# Mutating a minibinder against a Bacteroidales helix-turn-helix transcriptional regulator

Target sequence: MKTAFEEYNRIVASIPPEIHKEVEMQMAVSNRIYDLMTKRGLSKVEFAKAIGKRPCEVTKWLSGQHNFTLKTLALLSSFFGVSFIET

Starting binder: EEEEEEEELLEELEEAIAAGGGAALIRFLYRKMKAKLMKNLKKIMPNISDEDAEEVVDQVRAKYSKDSKSPYAFLKLNALFKKIHKELKNQ

This is the structural model for those sequences.
Amino acid sequence: MKTAFEEYNRIVASIPPEIHKEVEMQMAVSNRIYDLMTKRGLSKVEFAKAIGKRPCEVTKWLSGQHNFTLKTLALLSSFFGVSFIET
Amino acid sequence: EEEEEEEELLEELEEAIAAGGGAALIRFLYRKMKAKLMKNLKKIMPNISDEDAEEVVDQVRAKYSKDSKSPYAFLKLNALFKKIHKELKNQ
């Protein structure tokens, strides 16, 4: 007998592997933004103001399903003083 | 529409946390967010029981969020479930 979570995983396994990779990468970026934001003690509204964006844009960044442009990743890297893409 | 309701709930939870809201209010708002997640999960797994749906939500949330109590943990799962549903419909 399979657990409900095992059944969920079996269902999602039918999705193409490049989509799984897309989700993995987008989640990783969102999680890193959240970690950096919270380490600095910034709320979503404070972070948006500090980086010159609307809170709704930051919500998209934190959603785990945002397709970041290189321009946005460069902005984030510059703001936080870290690299989002190695090299 | 559904996206407006989800955004309003997220904002309400954010405001309650920022204001130092009582534990009962914060728990109530998180329960509403979880209920929304279970509704979105049922679009992927239509025959899942409420008990099993709650288990799946908890497991997937823990998978993608170290801070599983963050309102953004629920935001990510809502977006993920919508993405999965869309991809399954494209098959």

All structures and binding effects described here were predicted by a model, not measured in a laboratory.

## Helices 2 to 4 of the binder

With Glu55→Arg and Leu75→Gly introduced, predicted affinity fell sharply. Glu55, in helix 3, had only grazed the target, and arginine found no stable partner. Leu75, in helix 4, had rested against target Thr59, Leu62 and Ser63, whereas glycine merely brushed Ser63. Hydrogen bonds to target Asn31 and Tyr34 also disappeared. Emptying the space at 75 seemed the likelier cause, though neither mutation was tried alone.

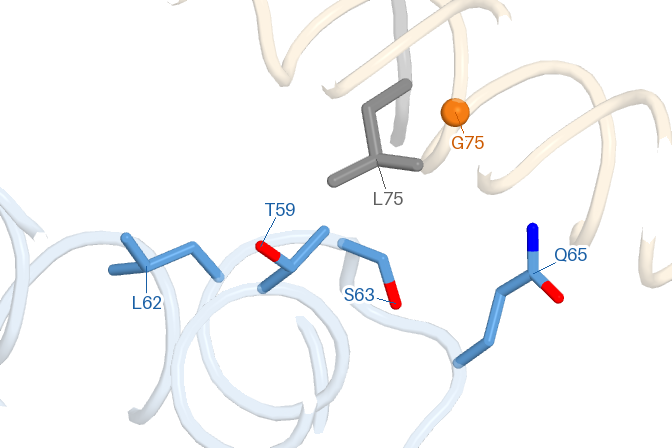
Leu75→Gly beside target Thr59, Leu62, Ser63 and Gln65, with the old side chain gray, the new orange and target residues blue. The close-ups each come from a single predicted structure, whose polar contacts are dashed; the discussion ignores those that don't recur across predictions.

Per the model, Leu41→Glu with Glu87→Asp severely impaired recognition. Leu41, in helix 2, had lain against target Tyr8, and Glu87, in helix 4, against target Ile15 and Ile19. The variant could not be placed confidently, so its contacts were unknown. Putting a charge in place of a hydrophobic contact may have been costly.

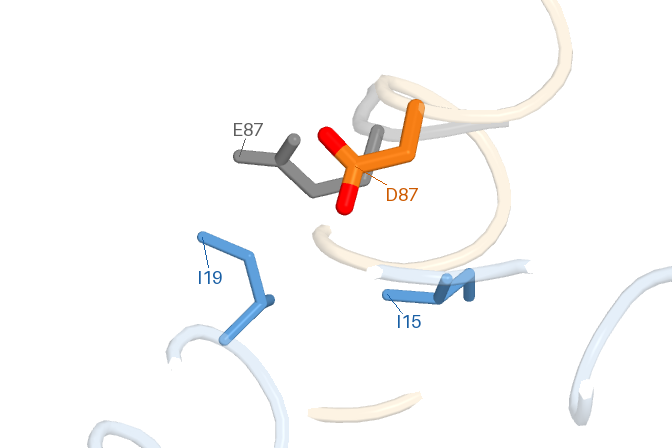
Glu87→Asp with target Ile15 and Ile19.

Next came Ile44→Phe and Ile84→Phe, which left predicted binding about the same. In helix 2, Phe44 reached target Tyr8, where isoleucine had only skimmed Ile11. In helix 4, Phe84 kept target Val12 and Ile15 but exchanged Tyr8 for His20. The rings apparently redistributed the packing without improving it, and the starting binder remained the working design.

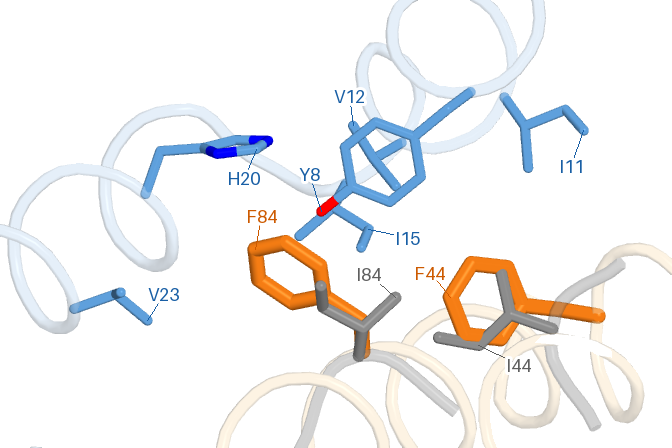
Ile84→Phe and Ile44→Phe with target Tyr8, Ile11, Val12, Ile15, His20 and Val23.

The modelled grip of the Val60→Arg, Leu75→Asn variant was far looser. Val60, in helix 3, had touched target Phe5 and Tyr8; arginine gave up Phe5 and hydrogen-bonded to Asn9. Asn75 retained little of leucine's packing, and the same bonds to target Asn31 and Tyr34 were lost as in the glycine variant. Both positions plausibly needed nonpolar surface.

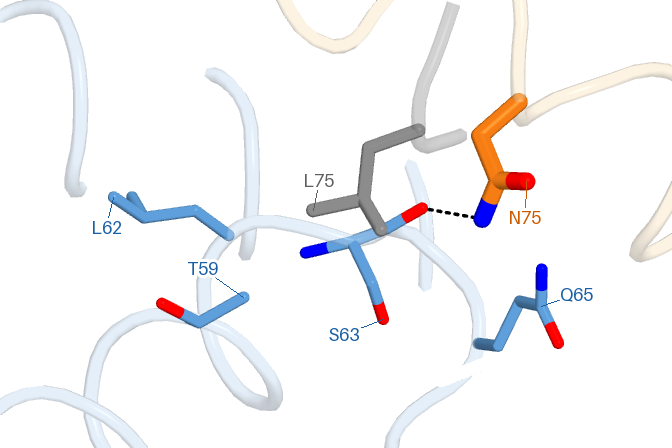
Leu75→Asn with target Thr59, Leu62, Ser63 and Gln65.

Introducing Tyr64→Glu and Leu80→Val cut predicted affinity steeply. Both original residues had leaned on target Met27, and Tyr64, in helix 3, had also made a backbone hydrogen bond to target Asn31. Glu64 held no lasting contact, and the shorter Val80 in helix 4 hardly reached the target. Stripping hydrophobic cover from the methionine probably explained much of the loss.

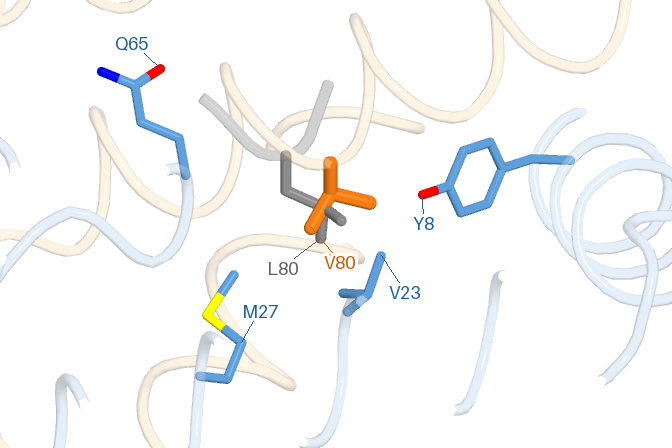
Leu80→Val with target Tyr8, Val23, Met27 and Gln65.

The model suggested that Gln59→Met with Val60→Phe impaired recognition. These helix 3 neighbours kept their partners, target Phe5 for both and Tyr8 for residue 60. Binder Val56 and Ile84, however, lost touch with Tyr8, so the added bulk may have crowded the patch. The working design was still the starting one.

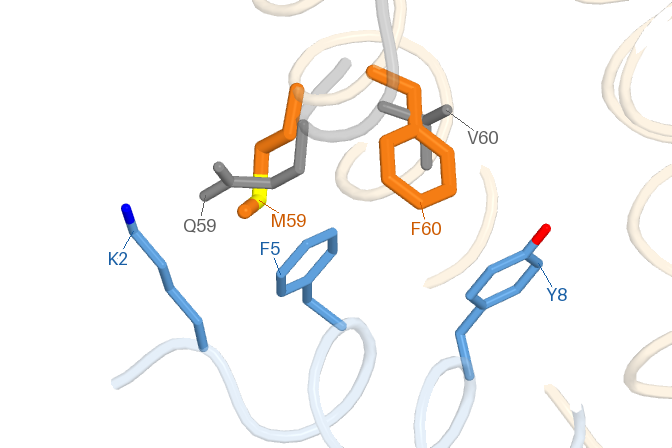
Val60→Phe and Gln59→Met with target Lys2, Phe5 and Tyr8.

## The loops and their flanking helices

Then came Lys66→Ile and Phe74→Tyr, which helped predicted binding. In the loop before helix 4, Lys66 had lacked a regular partner, but isoleucine settled against target Met27, a natural match for an aliphatic side chain. Binder Ser65 also gained a backbone hydrogen bond to target Asn31. Residue 74 made no persistent contact in either form, so Ile66 looked the likelier contributor. Both mutations entered the working design.

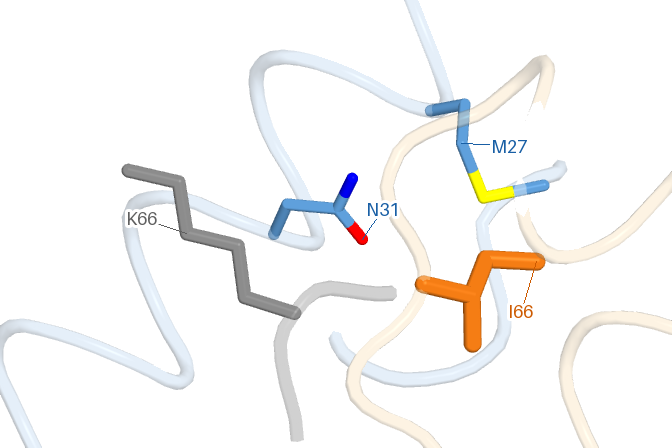
Lys66→Ile with target Met27 and Asn31, the old binder superimposed on the new pose.

The Glu7→Thr, Met45→Leu variant's computed grip was about as tight as the working design's. Binder Glu7, in helix 1, had been marginal, and threonine made no sustained contact. In the loop after helix 2, Leu45 dropped methionine's contact with target Glu7 but kept Tyr8 and Ile11, which was apparently enough. Neither mutation was kept.

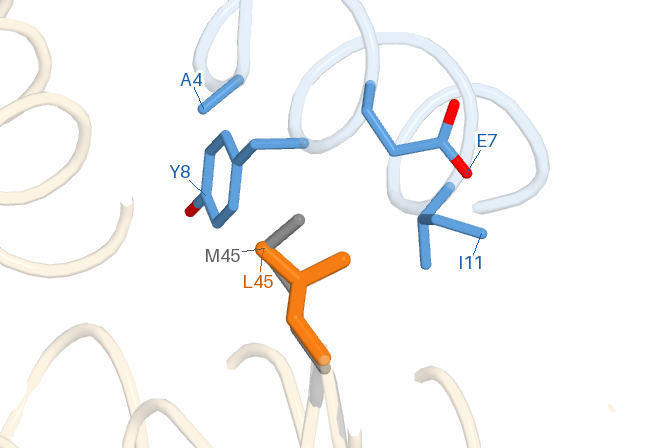
Met45→Leu with target Ala4, Glu7, Tyr8 and Ile11.

With Asp67→His and Ile84→Val in place, predicted affinity held steady. Loop residue 67 stayed against target Tyr34 and, as histidine, added a hydrogen bond to target Asp35. Valine still reached target Ile15, as isoleucine had. Position 84 thus seemed to accept hydrophobic side chains of various sizes. The working design stood.

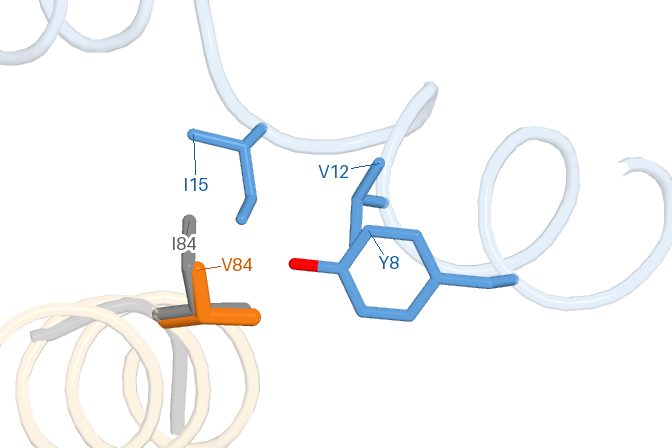
Ile84→Val with target Tyr8, Val12 and Ile15.

According to the model, Glu55→Asp with Ala79→Gly left recognition intact. Glu55 had come to rest on target Ala4, and Ala79, in helix 4, on target Gln65; the shorter replacements only grazed them. Binder Ile84 regained target Tyr8 and Val12, perhaps offsetting these small losses. The pair was set aside.

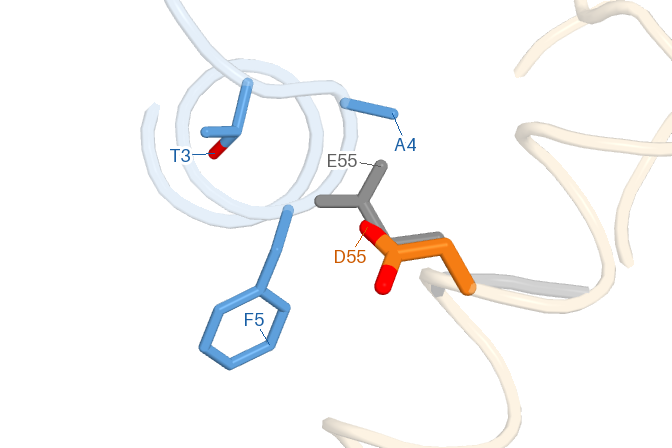
Glu55→Asp with target Thr3, Ala4 and Phe5.

The next step, Leu41→Tyr with Leu88→Phe, hurt predicted binding. Residue 41 had only a glancing contact with target Tyr8 before and after. Near the end of helix 4, Phe88 kept target Ile11 but traded Ile15 for Ser14. Binder Met45 and Val60 also lost target Tyr8 and Phe5, respectively, hinting that the rings fitted less well than leucines. Both were discarded.

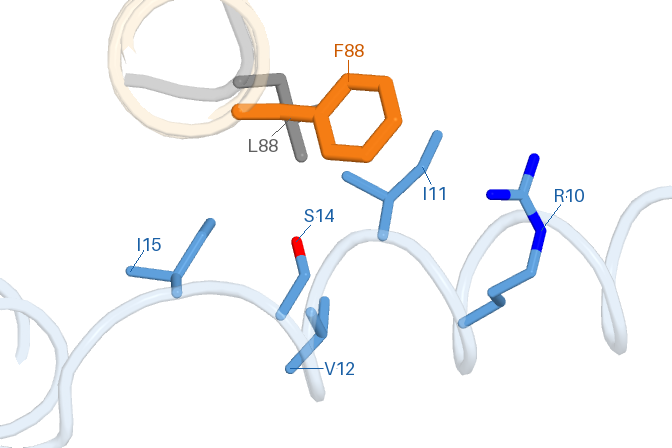
Leu88→Phe with target Arg10, Ile11, Val12, Ser14 and Ile15.

## Helices 4 and 1 and the periphery

The Leu75→Trp, Lys83→Arg variant had a tighter modelled grip. Leu75 had by then been resting only on target Ser63; tryptophan also covered Thr59 and hydrogen-bonded to its backbone, as an indole NH can and leucine's side chain cannot. Further along helix 4, Arg83 preserved lysine's salt bridge to target Glu22 and packing on Val23, while adding hydrogen bonds to Gln26 and Gln65, in keeping with its broad guanidinium group. Either or both could have produced the gain, and both joined the working design.

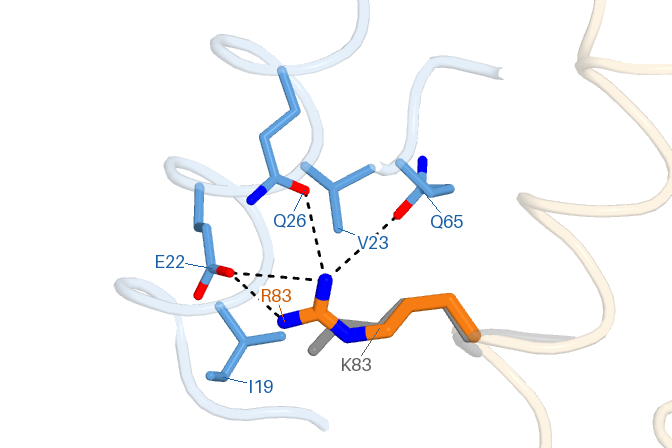
Lys83→Arg with target Ile19, Glu22, Val23, Gln26 and Gln65.

Once Glu11→His and Glu14→Tyr were introduced in helix 1, predicted affinity fell. Glu11 had scarcely met target Lys44, and histidine had no firm contact. Glu14 had formed a salt bridge with that lysine. Tyrosine lay against target Ser43 and Lys44 and hydrogen-bonded to the latter's backbone, but this probably could not replace the charge pair. The pair of mutations was dropped.

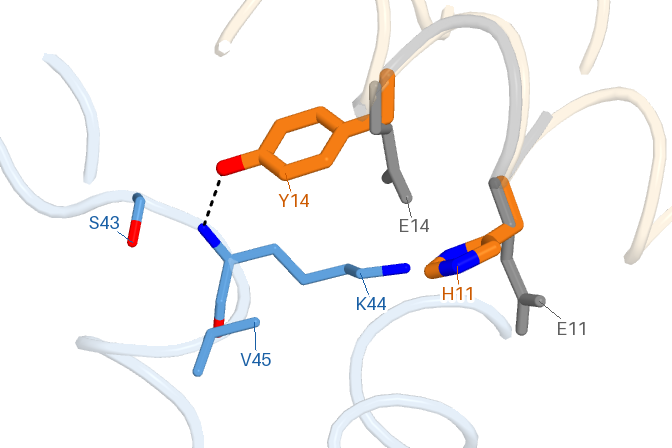
Glu14→Tyr and Glu11→His with target Ser43, Lys44 and Val45.

In the model, Glu11→Leu with Glu87→Asp barely altered recognition, and neither was retained. Leu11 brushed target Lys44 much as glutamate had, while Asp87 kept target Ile15 but lost Ile19. Although the background had changed, this tolerance pointed to Leu41→Glu as the likelier cause of the earlier collapse. It likewise suggested that Glu14 mattered more than Glu11.

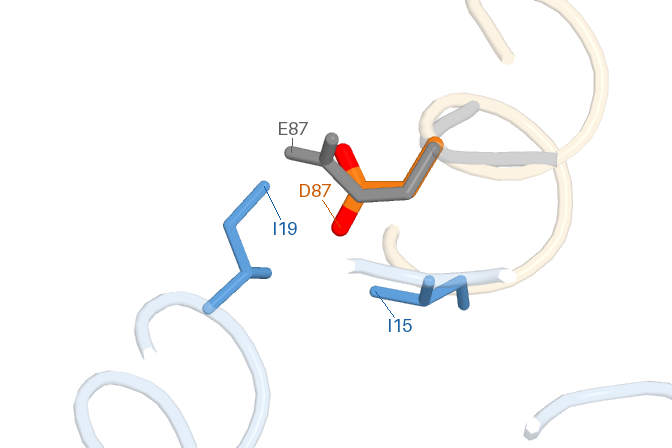
Glu87→Asp with target Ile15 and Ile19.

Then there were Lys76→Thr and Gln91→Tyr, which weakened predicted binding. From helix 4, Lys76 had lain along target Met27, Leu62 and Ser63 and hydrogen-bonded to Asn31. Threonine kept part of that packing but bonded to the Leu62 backbone instead. At the C-terminus, Tyr91 abandoned glutamine's hydrogen bond to target Ser14 and rested on Pro16. Losing either polar link could have been responsible, and the working design stayed as it was.

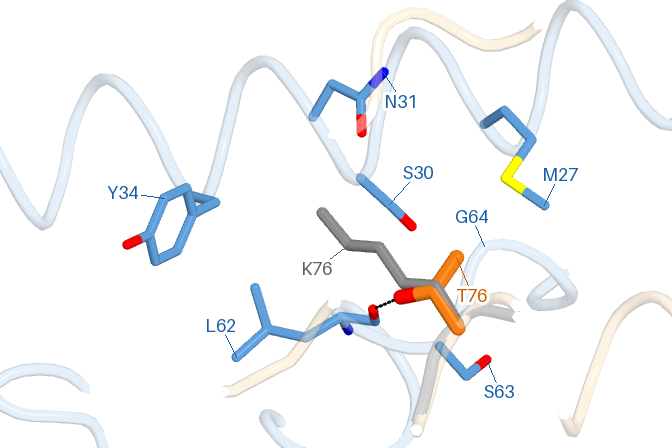
Lys76→Thr with target Met27, Ser30, Asn31, Tyr34, Leu62, Ser63 and Gly64.

The predicted grip of the Glu55→Arg, Glu87→Lys variant was essentially unchanged, and it was not adopted. Arg55 lost only faint contacts, reinforcing the suspicion that Gly75 had driven the first step's loss. Lys87 lay against target Ile15 and Ile19 just as glutamate had, presumably through its aliphatic stem, so the sign of the charge seemed unimportant.

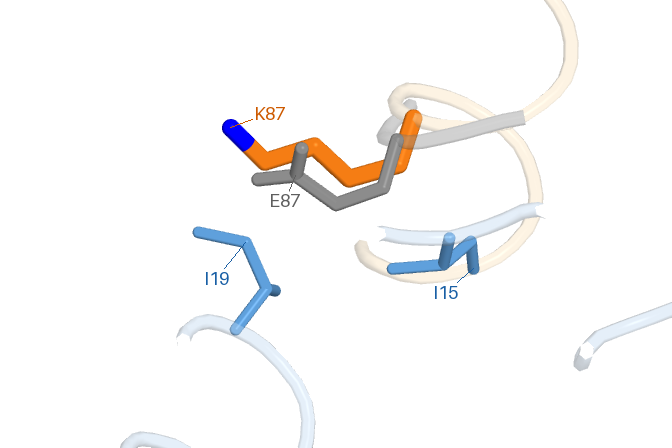
Glu87→Lys with target Ile15 and Ile19.

## The whole interface

The best design carried Lys66→Ile, Phe74→Tyr, Leu75→Trp and Lys83→Arg. It had a confidently modelled interface and was predicted to bind better than the starting binder.

Final binder: EEEEEEEELLEELEEAIAAGGGAALIRFLYRKMKAKLMKNLKKIMPNISDEDAEEVVDQVRAKYSIDSKSPYAYWKLNALFKRIHKELKNQ

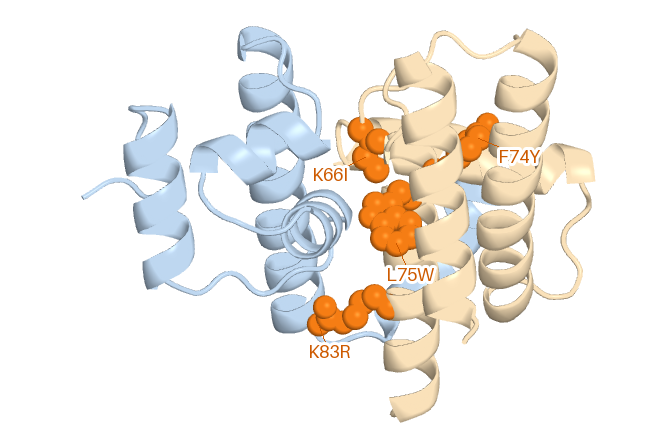
The final complex, with the target pale blue, the binder pale orange and side chains differing from the start as orange spheres.

Because mutations came in pairs, preferences at single positions remained inferences. The predictions favored moderately sized hydrophobic residues against target Phe5, Tyr8, Ile11 and Ile15, supplied by binder Leu41, Met45, Val56, Val60 and Leu88. Variants with charges or rings at 41 or 60, or a ring at 88, fared worse. Target Met27 appeared to want nonpolar cover, which Tyr64 and Ile66 provided, and the Thr59–Ser63 surface a large side chain at 75, with tryptophan favored and glycine and asparagine best avoided.

Among polar contacts, the predictions favored an acid at binder position 14 for target Lys44, lysine at 76 for Asn31, arginine at 83 for Glu22, Gln26 and Gln65, and possibly glutamine at 91 for Ser14. Binder positions 55 and 87 tolerated either charge, and 84 accepted several hydrophobic side chains. Above all, the predictions argued against trading nonpolar packing at 41, 60, 64 and 75 for polar side chains or empty space.